The starting design is an antibody Fv modelled against the Rho-binding antiterminator from Lishizhenia.

Target: MKNVSCEMYDVYERLAMHKTPLRMYLKAAAGERVIEGVLVNFRVLEGVEHGYLENGEHFPLIDILRYEELKAE

Starting design: VH: QVQLQQSDAELVKPGASVKISCKASGYSFYFSSMHWAKQKPEQGLEWIGYIRPRNGYTKYNEKFKGKATLTADKSSSTAYMQLNSLTSEDSAVYFCKRWFLYHWGQGTTLTVSS VL: DIQMTQSPASLSVSVGETVTITCRASENIDDDLAWYQQKQGKSPQLLVYAADNLADGVPSRFSGSGSGTQYSLKINSLQSEDFGSYYCQHDGFRLYTFGGGTRLEIK

The two are predicted to dock like this:
Amino acid sequence: MKNVSCEMYDVYERLAMHKTPLRMYLKAAAGERVIEGVLVNFRVLEGVEHGYLENGEHFPLIDILRYEELKAE
Amino acid sequence: QVQLQQSDAELVKPGASVKISCKASGYSFYFSSMHWAKQKPEQGLEWIGYIRPRNGYTKYNEKFKGKATLTADKSSSTAYMQLNSLTSEDSAVYFCKRWFLYHWGQGTTLTVSS
Amino acid sequence: DIQMTQSPASLSVSVGETVTITCRASENIDDDLAWYQQKQGKSPQLLVYAADNLADGVPSRFSGSGSGTQYSLKINSLQSEDFGSYYCQHDGFRLYTFGGGTRLEIK
Repeated sequence: MKNVSCEMYDVYERLAMHKTPLRMYLKAAAGERVIEGVLVNFRVLEGVEHGYLENGEHFPLIDILRYEELKAE
Repeated sequence: QVQLQQSDAELVKPGASVKISCKASGYSFYFSSMHWAKQKPEQGLEWIGYIRPRNGYTKYNEKFKGKATLTADKSSSTAYMQLNSLTSEDSAVYFCKRWFLYHWGQGTTLTVSS
Repeated sequence: DIQMTQSPASLSVSVGETVTITCRASENIDDDLAWYQQKQGKSPQLLVYAADNLADGVPSRFSGSGSGTQYSLKINSLQSEDFGSYYCQHDGFRLYTFGGGTRLEIK
């Protein structure tokens, strides 16, 4: 499994710096799963780069297929 | 507790080289780009360049190409900036800065004196 | 290259006054602009990110505004601890240019 490009990582880091709420569509065995939240940190776990949400949930960055920025209500 | 600890002030002669260090703690050094900036007394800040510890990539302000060389040592979580062919114009305070979340080092004063 | 023109270069004001510092970019920077405060002998500290978002712990008398090429930092009811230097910076993916700075002094 490959890590994301440096360019893509910079995009995620910027979204985290700006505390941008996201809807993320992640690869899953039965299609896609949806996670919403703000990326707050990044760590390498066993050679895989993970993004972390404020609630502590985390996942491989490479698993993000696409995302949407959420508007404030 | 993110901390960027820079090396001590330097007094050097024209024509010499110097290597300023920036030791990071309290976060994963691997990810965030480390930026460097120059500030002469009573003057503004100038961006020098950055390094990505992830893969060693550097980008420089054109003004500092050939003057500054940026490196990083992941095993010691330390970024370095080497300044070559020093002149009095290089006398300044130099800062390292973590791009993610805007953490700054305390600054390293460089004095180039004949 | 993107140039950041910051004005005024210096300002002499009294405690309690309202101050506005401006930063003009040579091209659209899409709100990729930060504001910093720097006290004499200290490192800069973030006040505002992404043009109008106040950093954690920064007093509400500070505010950022603007879009496109024109941005401002406003300090309402200036306090004695607000004297020092202020810098804007374009911090987009390609360039990280600082404005020339504004020195804020007690009248």

Every structure and binding outcome here comes from computation, not experiment. Residues are numbered sequentially along each chain; binder residues carry VH or VL, and unlabelled ones belong to the target.

The Fv sits across a helix and neighbouring strands. VH W99 and VH F100, in CDR-H3, lie against helix residues E13 and M17, while CDR-H1 reaches strand residues F42 to V44. VH R52, VH R54 and VL D32 form salt bridges with D10, E49 and R14, respectively. Each mutant is made from, and compared with, the parent sequence, meaning the best design so far.

## VH R52K

VH R52, in CDR-H2, rests against C6 and forms a salt bridge with D10. What does VH R52K do?

Prediction: Computed binding holds about level, and the parent sequence stays. Lysine keeps the salt bridge but loses C6, suggesting that the positive charge matters more than that packing.

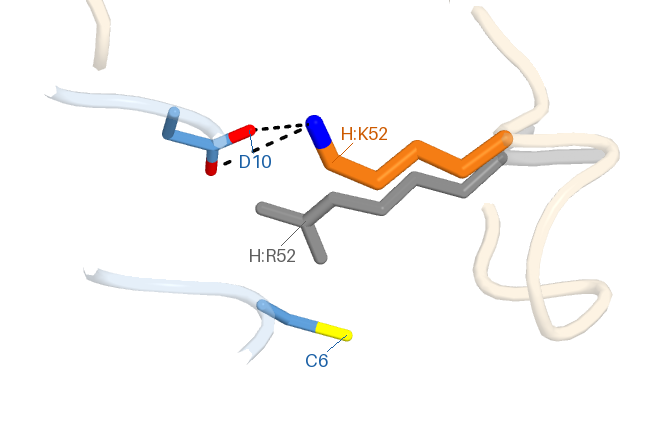
VH R52K beside target C6 and D10, with the old side chain gray, the new one orange and target residues blue. The close-ups each come from a single predicted structure, whose polar contacts are dashed; a bond that most other predictions lack is treated as absent in the text.

## VH S28D and VH Y30H

In CDR-H1, VH S28 has no steady partner, while VH Y30 touches V44 and hydrogen-bonds to E49. What follows from VH S28D with VH Y30H?

Prediction: Computed binding goes up, and both mutations are carried forward. The aspartate meets R43 and hydrogen-bonds to the V44 backbone, while histidine keeps tyrosine's contacts and also packs against E49. An acid beside positively charged R43 plausibly helps, though neither mutation is tested alone.

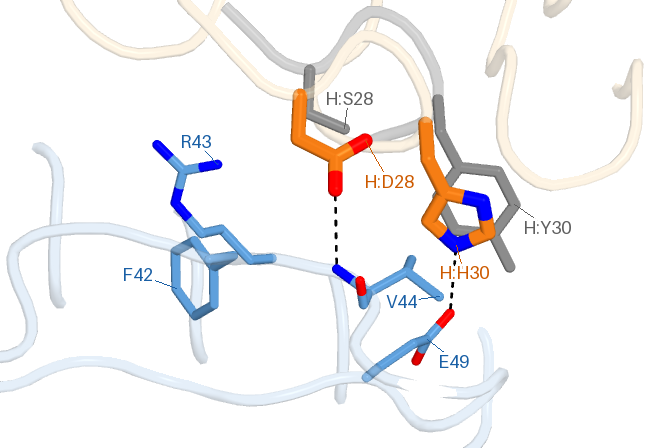
VH S28D and VH Y30H with target F42, R43, V44 and E49.

## VH R52S and VL Y49L

VH R52 contacts C6 and D10, and the framework residue VL Y49 leans on H18. How does a mutant with VH R52S and VL Y49L fare?

Prediction: Computed binding goes down, so neither is kept. Leucine still reaches H18, but serine makes no lasting contact. The lost D10 salt bridge is a likely cause, although the VL mutation may contribute.

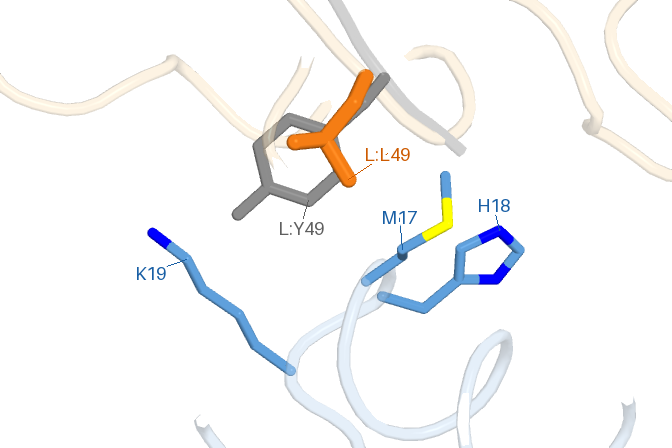
VL Y49L with target M17, H18 and K19.

## VL F93L

VL F93, in CDR-L3, lies along the helix at D10, V11 and R14. What happens with VL F93L?

Prediction: Computed binding goes up, and the mutation joins the parent sequence. Leucine touches D10 and R14 but no longer V11. A smaller hydrophobic group may fit more comfortably, but the contacts alone do not explain the gain.

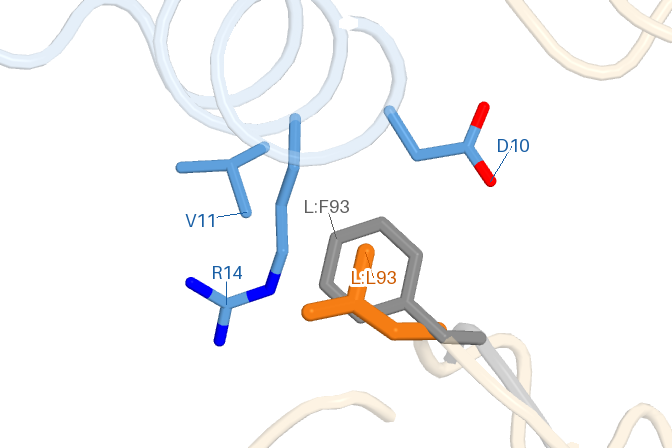
VL F93L with target D10, V11 and R14.

## VH S33G

VH S33, in CDR-H1, only grazes E13. What is the effect of VH S33G?

Prediction: Computed binding is essentially unchanged, and serine stays. Glycine is just as marginal to E13, so the serine hydroxyl probably adds little.

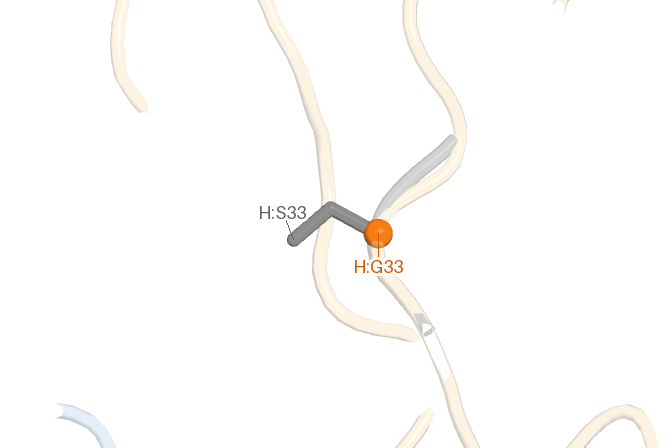
VH S33G, with no target residue near enough to be drawn.

## VH F100I

VH F100 lies between E13, A16 and M17 on the helix and F42 on a strand. What does VH F100I bring?

Prediction: Computed binding goes down sharply, and phenylalanine is retained. Isoleucine reaches only M17, and neighbouring VH W99 loses R14. The shorter, branched side chain seems unable to fill the space that the flat ring occupies.

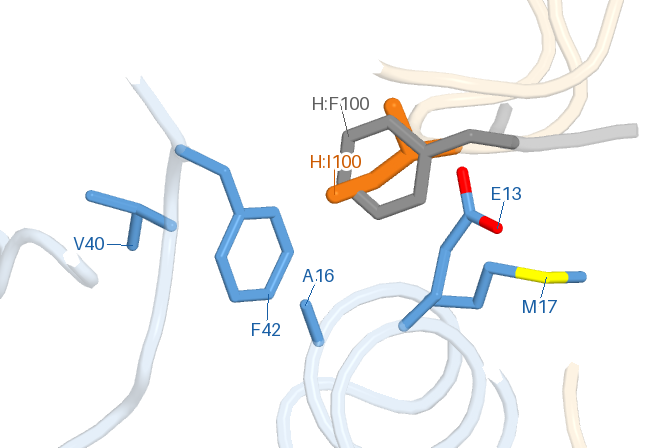
VH F100I with target E13, A16, M17, V40 and F42.

## VH F31L

VH F31, in CDR-H1, nestles among Y9, F42, R43, V44 and E49. How does VH F31L compare?

Prediction: Computed binding goes up by a large margin, making this mutant the parent sequence. Leucine touches the same residues, while its neighbours adjust. VH D28 now packs against V44, VH R52 hydrogen-bonds to the C6 backbone, and VH S32 trades backbone hydrogen bonds with Y9 and E13 for a side-chain bond to E13. The smaller residue may let the surrounding loops settle better.

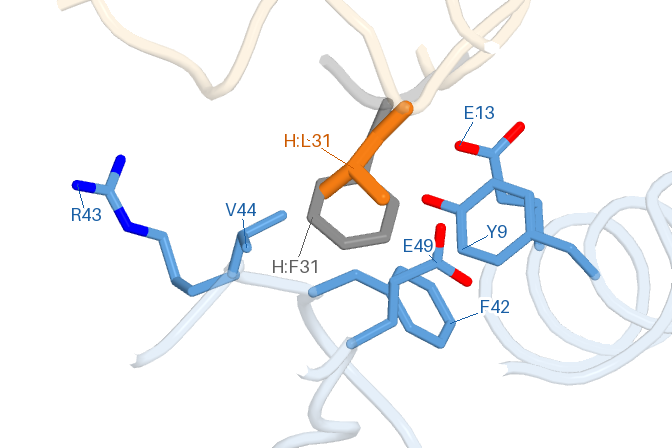
VH F31L with target Y9, E13, F42, R43, V44 and E49.

## VH L31M and VL D32M

VH L31 occupies that same site, and VL D32, in CDR-L1, pairs with R14 and hydrogen-bonds to H18. What comes of VH L31M with VL D32M?

Prediction: Computed binding goes down steeply, and both are discarded. VH M31 gains a backbone hydrogen bond to Y9 but loses F42 and R43. VL M32 still touches R14, without the salt bridge or the bond to H18. Either the lost packing or the lost polar pairing could be responsible.

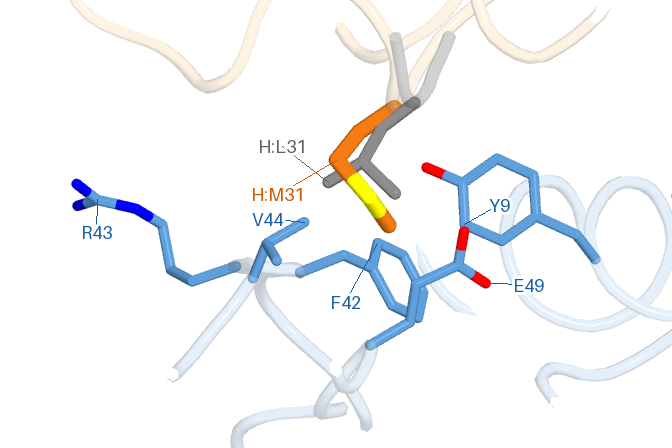
VH L31M with target Y9, F42, R43, V44 and E49.

## VL N53L

VL N53, in CDR-L2, hydrogen-bonds to the M17 backbone and touches K19. Where does VL N53L lead?

Prediction: Computed binding stays about the same, and asparagine remains. Leucine gives up the hydrogen bond and lies against H18 and K19, apparently an even trade.

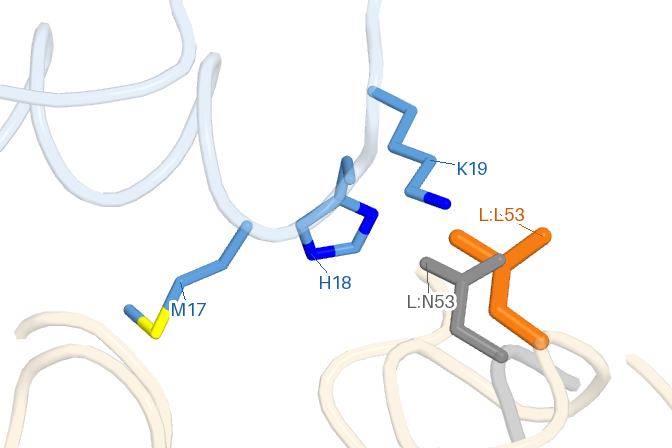
VL N53L with target M17, H18 and K19.

## VH L31V and VH W99Y

VH L31 sits between Y9 and the strands, while VH W99 covers D10, E13, R14 and M17. What do VH L31V and VH W99Y do together?

Prediction: Computed binding goes far down, leaving the parent sequence in place. Valine adds a backbone hydrogen bond to Y9 but misses R43, and tyrosine keeps only E13 and M17. Both smaller side chains may underfill their sites, but their effects cannot be separated.

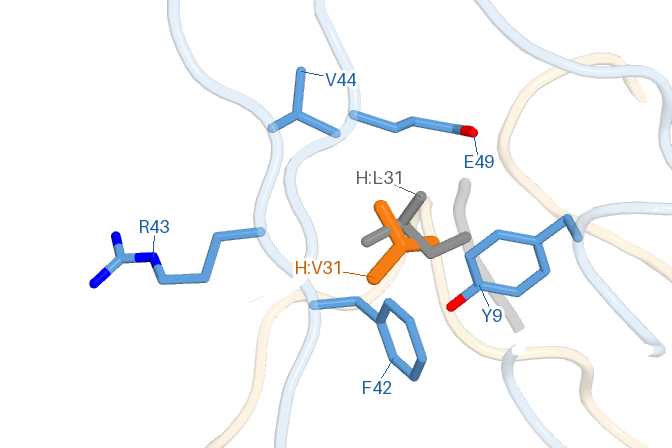
VH L31V with target Y9, F42, R43, V44 and E49.

## VL L93S

VL L93 rests on D10 and R14. What happens with VL L93S?

Prediction: Computed binding goes down markedly, so leucine is kept. Serine scarcely reaches R14, VH W99 loses D10, and VL D30 loses its backbone hydrogen bond to R14. Since phenylalanine and leucine both fare better, this position seems to need nonpolar bulk against the carbon portions of the target's charged side chains.

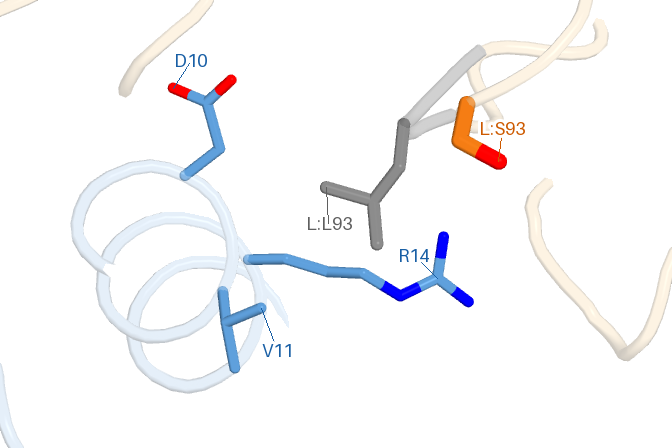
VL L93S with target D10, V11 and R14.

## VH F100N

The ring of VH F100 contacts E13, A16, M17 and F42. How does the interface respond to VH F100N?

Prediction: Computed binding goes down heavily, and the mutation is dropped. Asparagine finds no stable partner, and the Fv shifts on the target. New hydrogen bonds form from VH S33 to E13 and VH Y50 to D10, while those from VH S32 to E13 and VH R54 to V4 disappear. A small polar amide probably suits this largely hydrophobic site poorly.

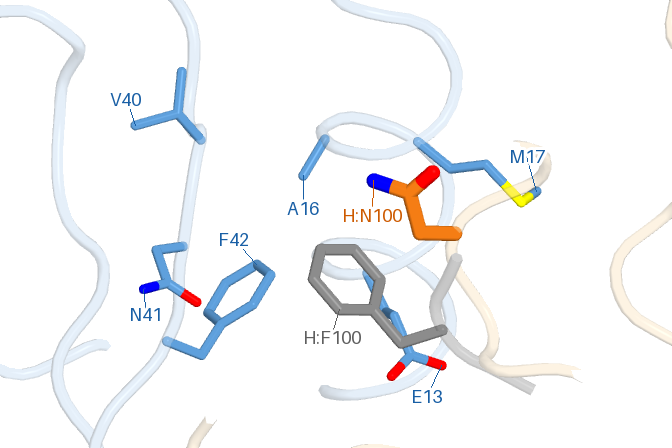
VH F100N with target E13, A16, M17, V40, N41 and F42.

## VH F100I alongside VH L31

With VH L31 in the parent sequence, VH F100 still touches E13, A16, M17 and F42. What does VH F100I do in this setting?

Prediction: Again computed binding goes down a long way, and phenylalanine stays. Isoleucine now reaches E13, M17 and F42, though not A16. Touching most of the same residues apparently cannot replace the ring's broad surface.

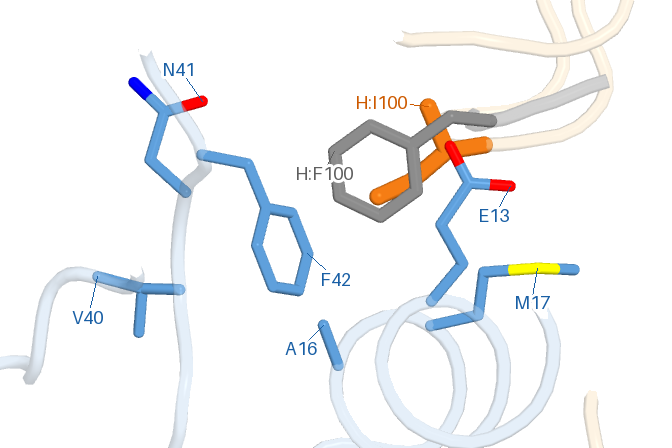
VH F100I with target E13, A16, M17, V40, N41 and F42.

## VH S32N and VH Y102P

VH S32, in CDR-H1, hydrogen-bonds to E13, and VH Y102, in CDR-H3, leans on M17. What results from VH S32N with VH Y102P?

Prediction: Computed binding goes down, and neither is adopted. Asparagine preserves the bond to E13, but proline leaves M17 and VH W99 loses E13. Lost packing or a proline-constrained loop may be the cause, though the asparagine could share the blame.

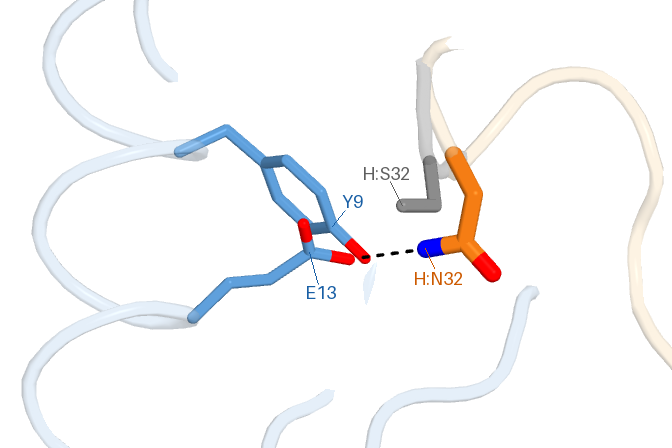
VH S32N with target Y9 and E13.

## VH D28G and VH R52P

VH D28 now forms a salt bridge with R43 and bonds to the V44 backbone; VH R52 does likewise with D10 and the C6 backbone. What about VH D28G with VH R52P?

Prediction: Computed binding goes down drastically, and the parent sequence stands. This mutant cannot be placed reliably on the target, so its contacts are unknown. Removing both charges could explain the result, as could altered loop shapes from glycine and proline.

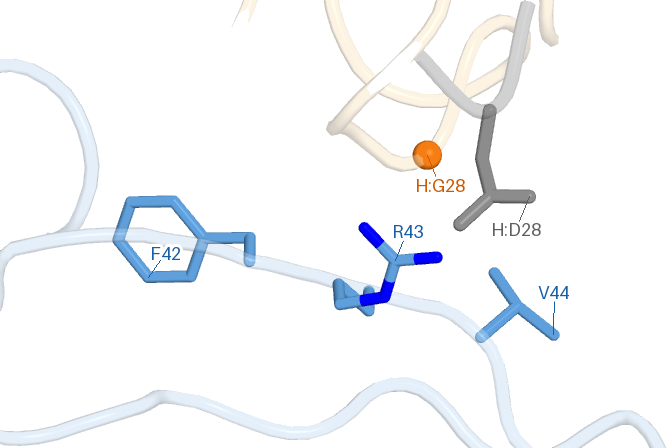
VH D28G with target F42, R43 and V44.

## VH S32Y and VH Y102L

VH S32 bonds to E13, and VH Y102 touches M17. How do VH S32Y and VH Y102L fare together?

Prediction: Computed binding goes down greatly, so both are set aside. The new tyrosine lies against E13 and hydrogen-bonds to the F42 backbone instead. Leucine does not hold M17, and VH D28 loses its packing against R43. Crowding in CDR-H1 and the missing M17 contact are both plausible causes.

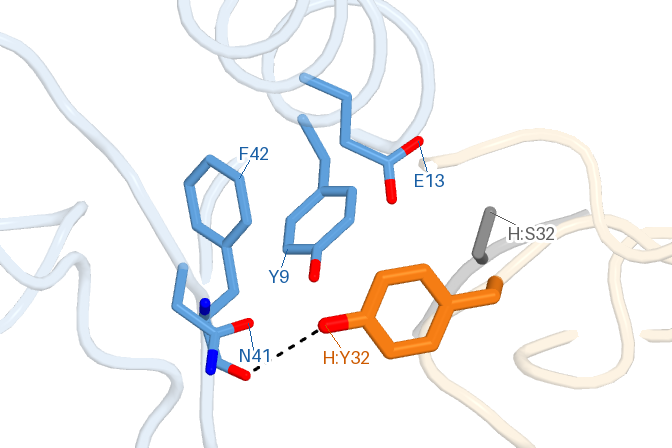
VH S32Y with target Y9, E13, N41 and F42.

## VH F100S

VH F100 spans E13, A16, M17 and F42. What is the effect of VH F100S?

Prediction: By a wide margin, computed binding goes down, and phenylalanine remains. Serine touches and hydrogen-bonds to E13 but leaves the other partners, while VL N53 loses M17 and K19. The polar bond seems a poor exchange for hydrophobic packing.

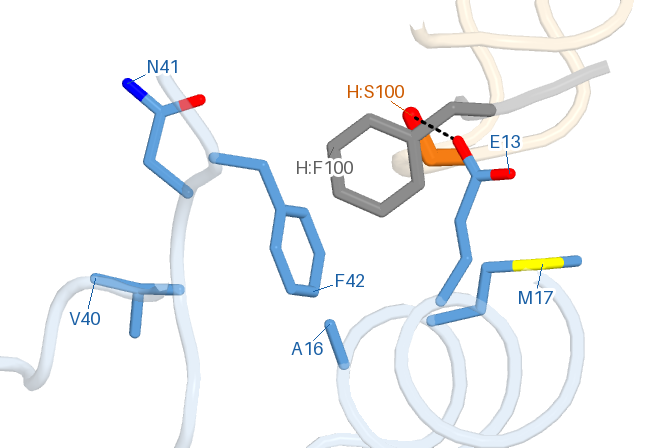
VH F100S with target E13, A16, M17, V40, N41 and F42.

## What does this target want from a binder?

The best design overall carries VH S28D, VH Y30H, VH F31L and VL F93L. Its computed binding is far above that of the starting design, and its interface is predicted with confidence.

Final design: VH: QVQLQQSDAELVKPGASVKISCKASGYDFHLSSMHWAKQKPEQGLEWIGYIRPRNGYTKYNEKFKGKATLTADKSSSTAYMQLNSLTSEDSAVYFCKRWFLYHWGQGTTLTVSS VL: DIQMTQSPASLSVSVGETVTITCRASENIDDDLAWYQQKQGKSPQLLVYAADNLADGVPSRFSGSGSGTQYSLKINSLQSEDFGSYYCQHDGLRLYTFGGGTRLEIK

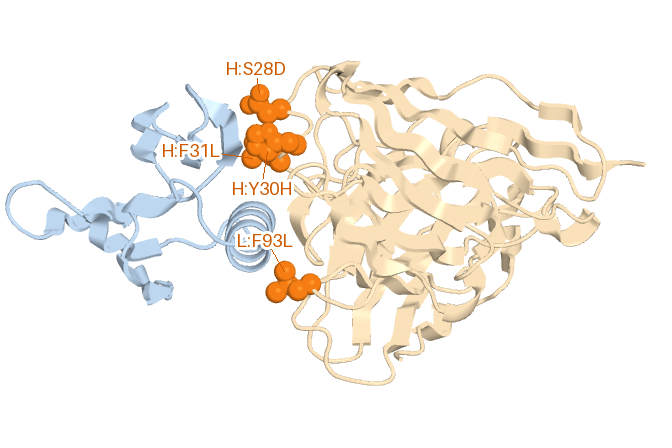
The whole final complex, with the target pale blue, the binder pale orange and side chains that differ from the start as orange spheres.

The predictions favor hydrophobic side chains sized to their sites. VH position 100 does best with phenylalanine between the helix and F42, far ahead of isoleucine, asparagine or serine. Leucine is preferred to phenylalanine at VH position 31, between Y9 and the strands, and at VL position 93, against D10 and R14. VH W99 and VH Y102 add aromatic cover over M17, though each is changed only in double mutants.

Around this core, the favored design matches charges: VH D28 faces R43, VL D32 faces R14, and arginine at VH position 52 faces D10, where lysine does about as well. VH H30 and the untested VH R54 engage E49, and the small VH S32 bonds to E13. Support for keeping these polar contacts comes mostly from paired mutations, so their individual worth is less certain.

VH S33G and VL N53L make little predicted difference. The predictions argue against replacing the ring of VH F100, shrinking VL L93 to serine, or making combinations that remove salt bridges or reduce aromatic packing on the helix.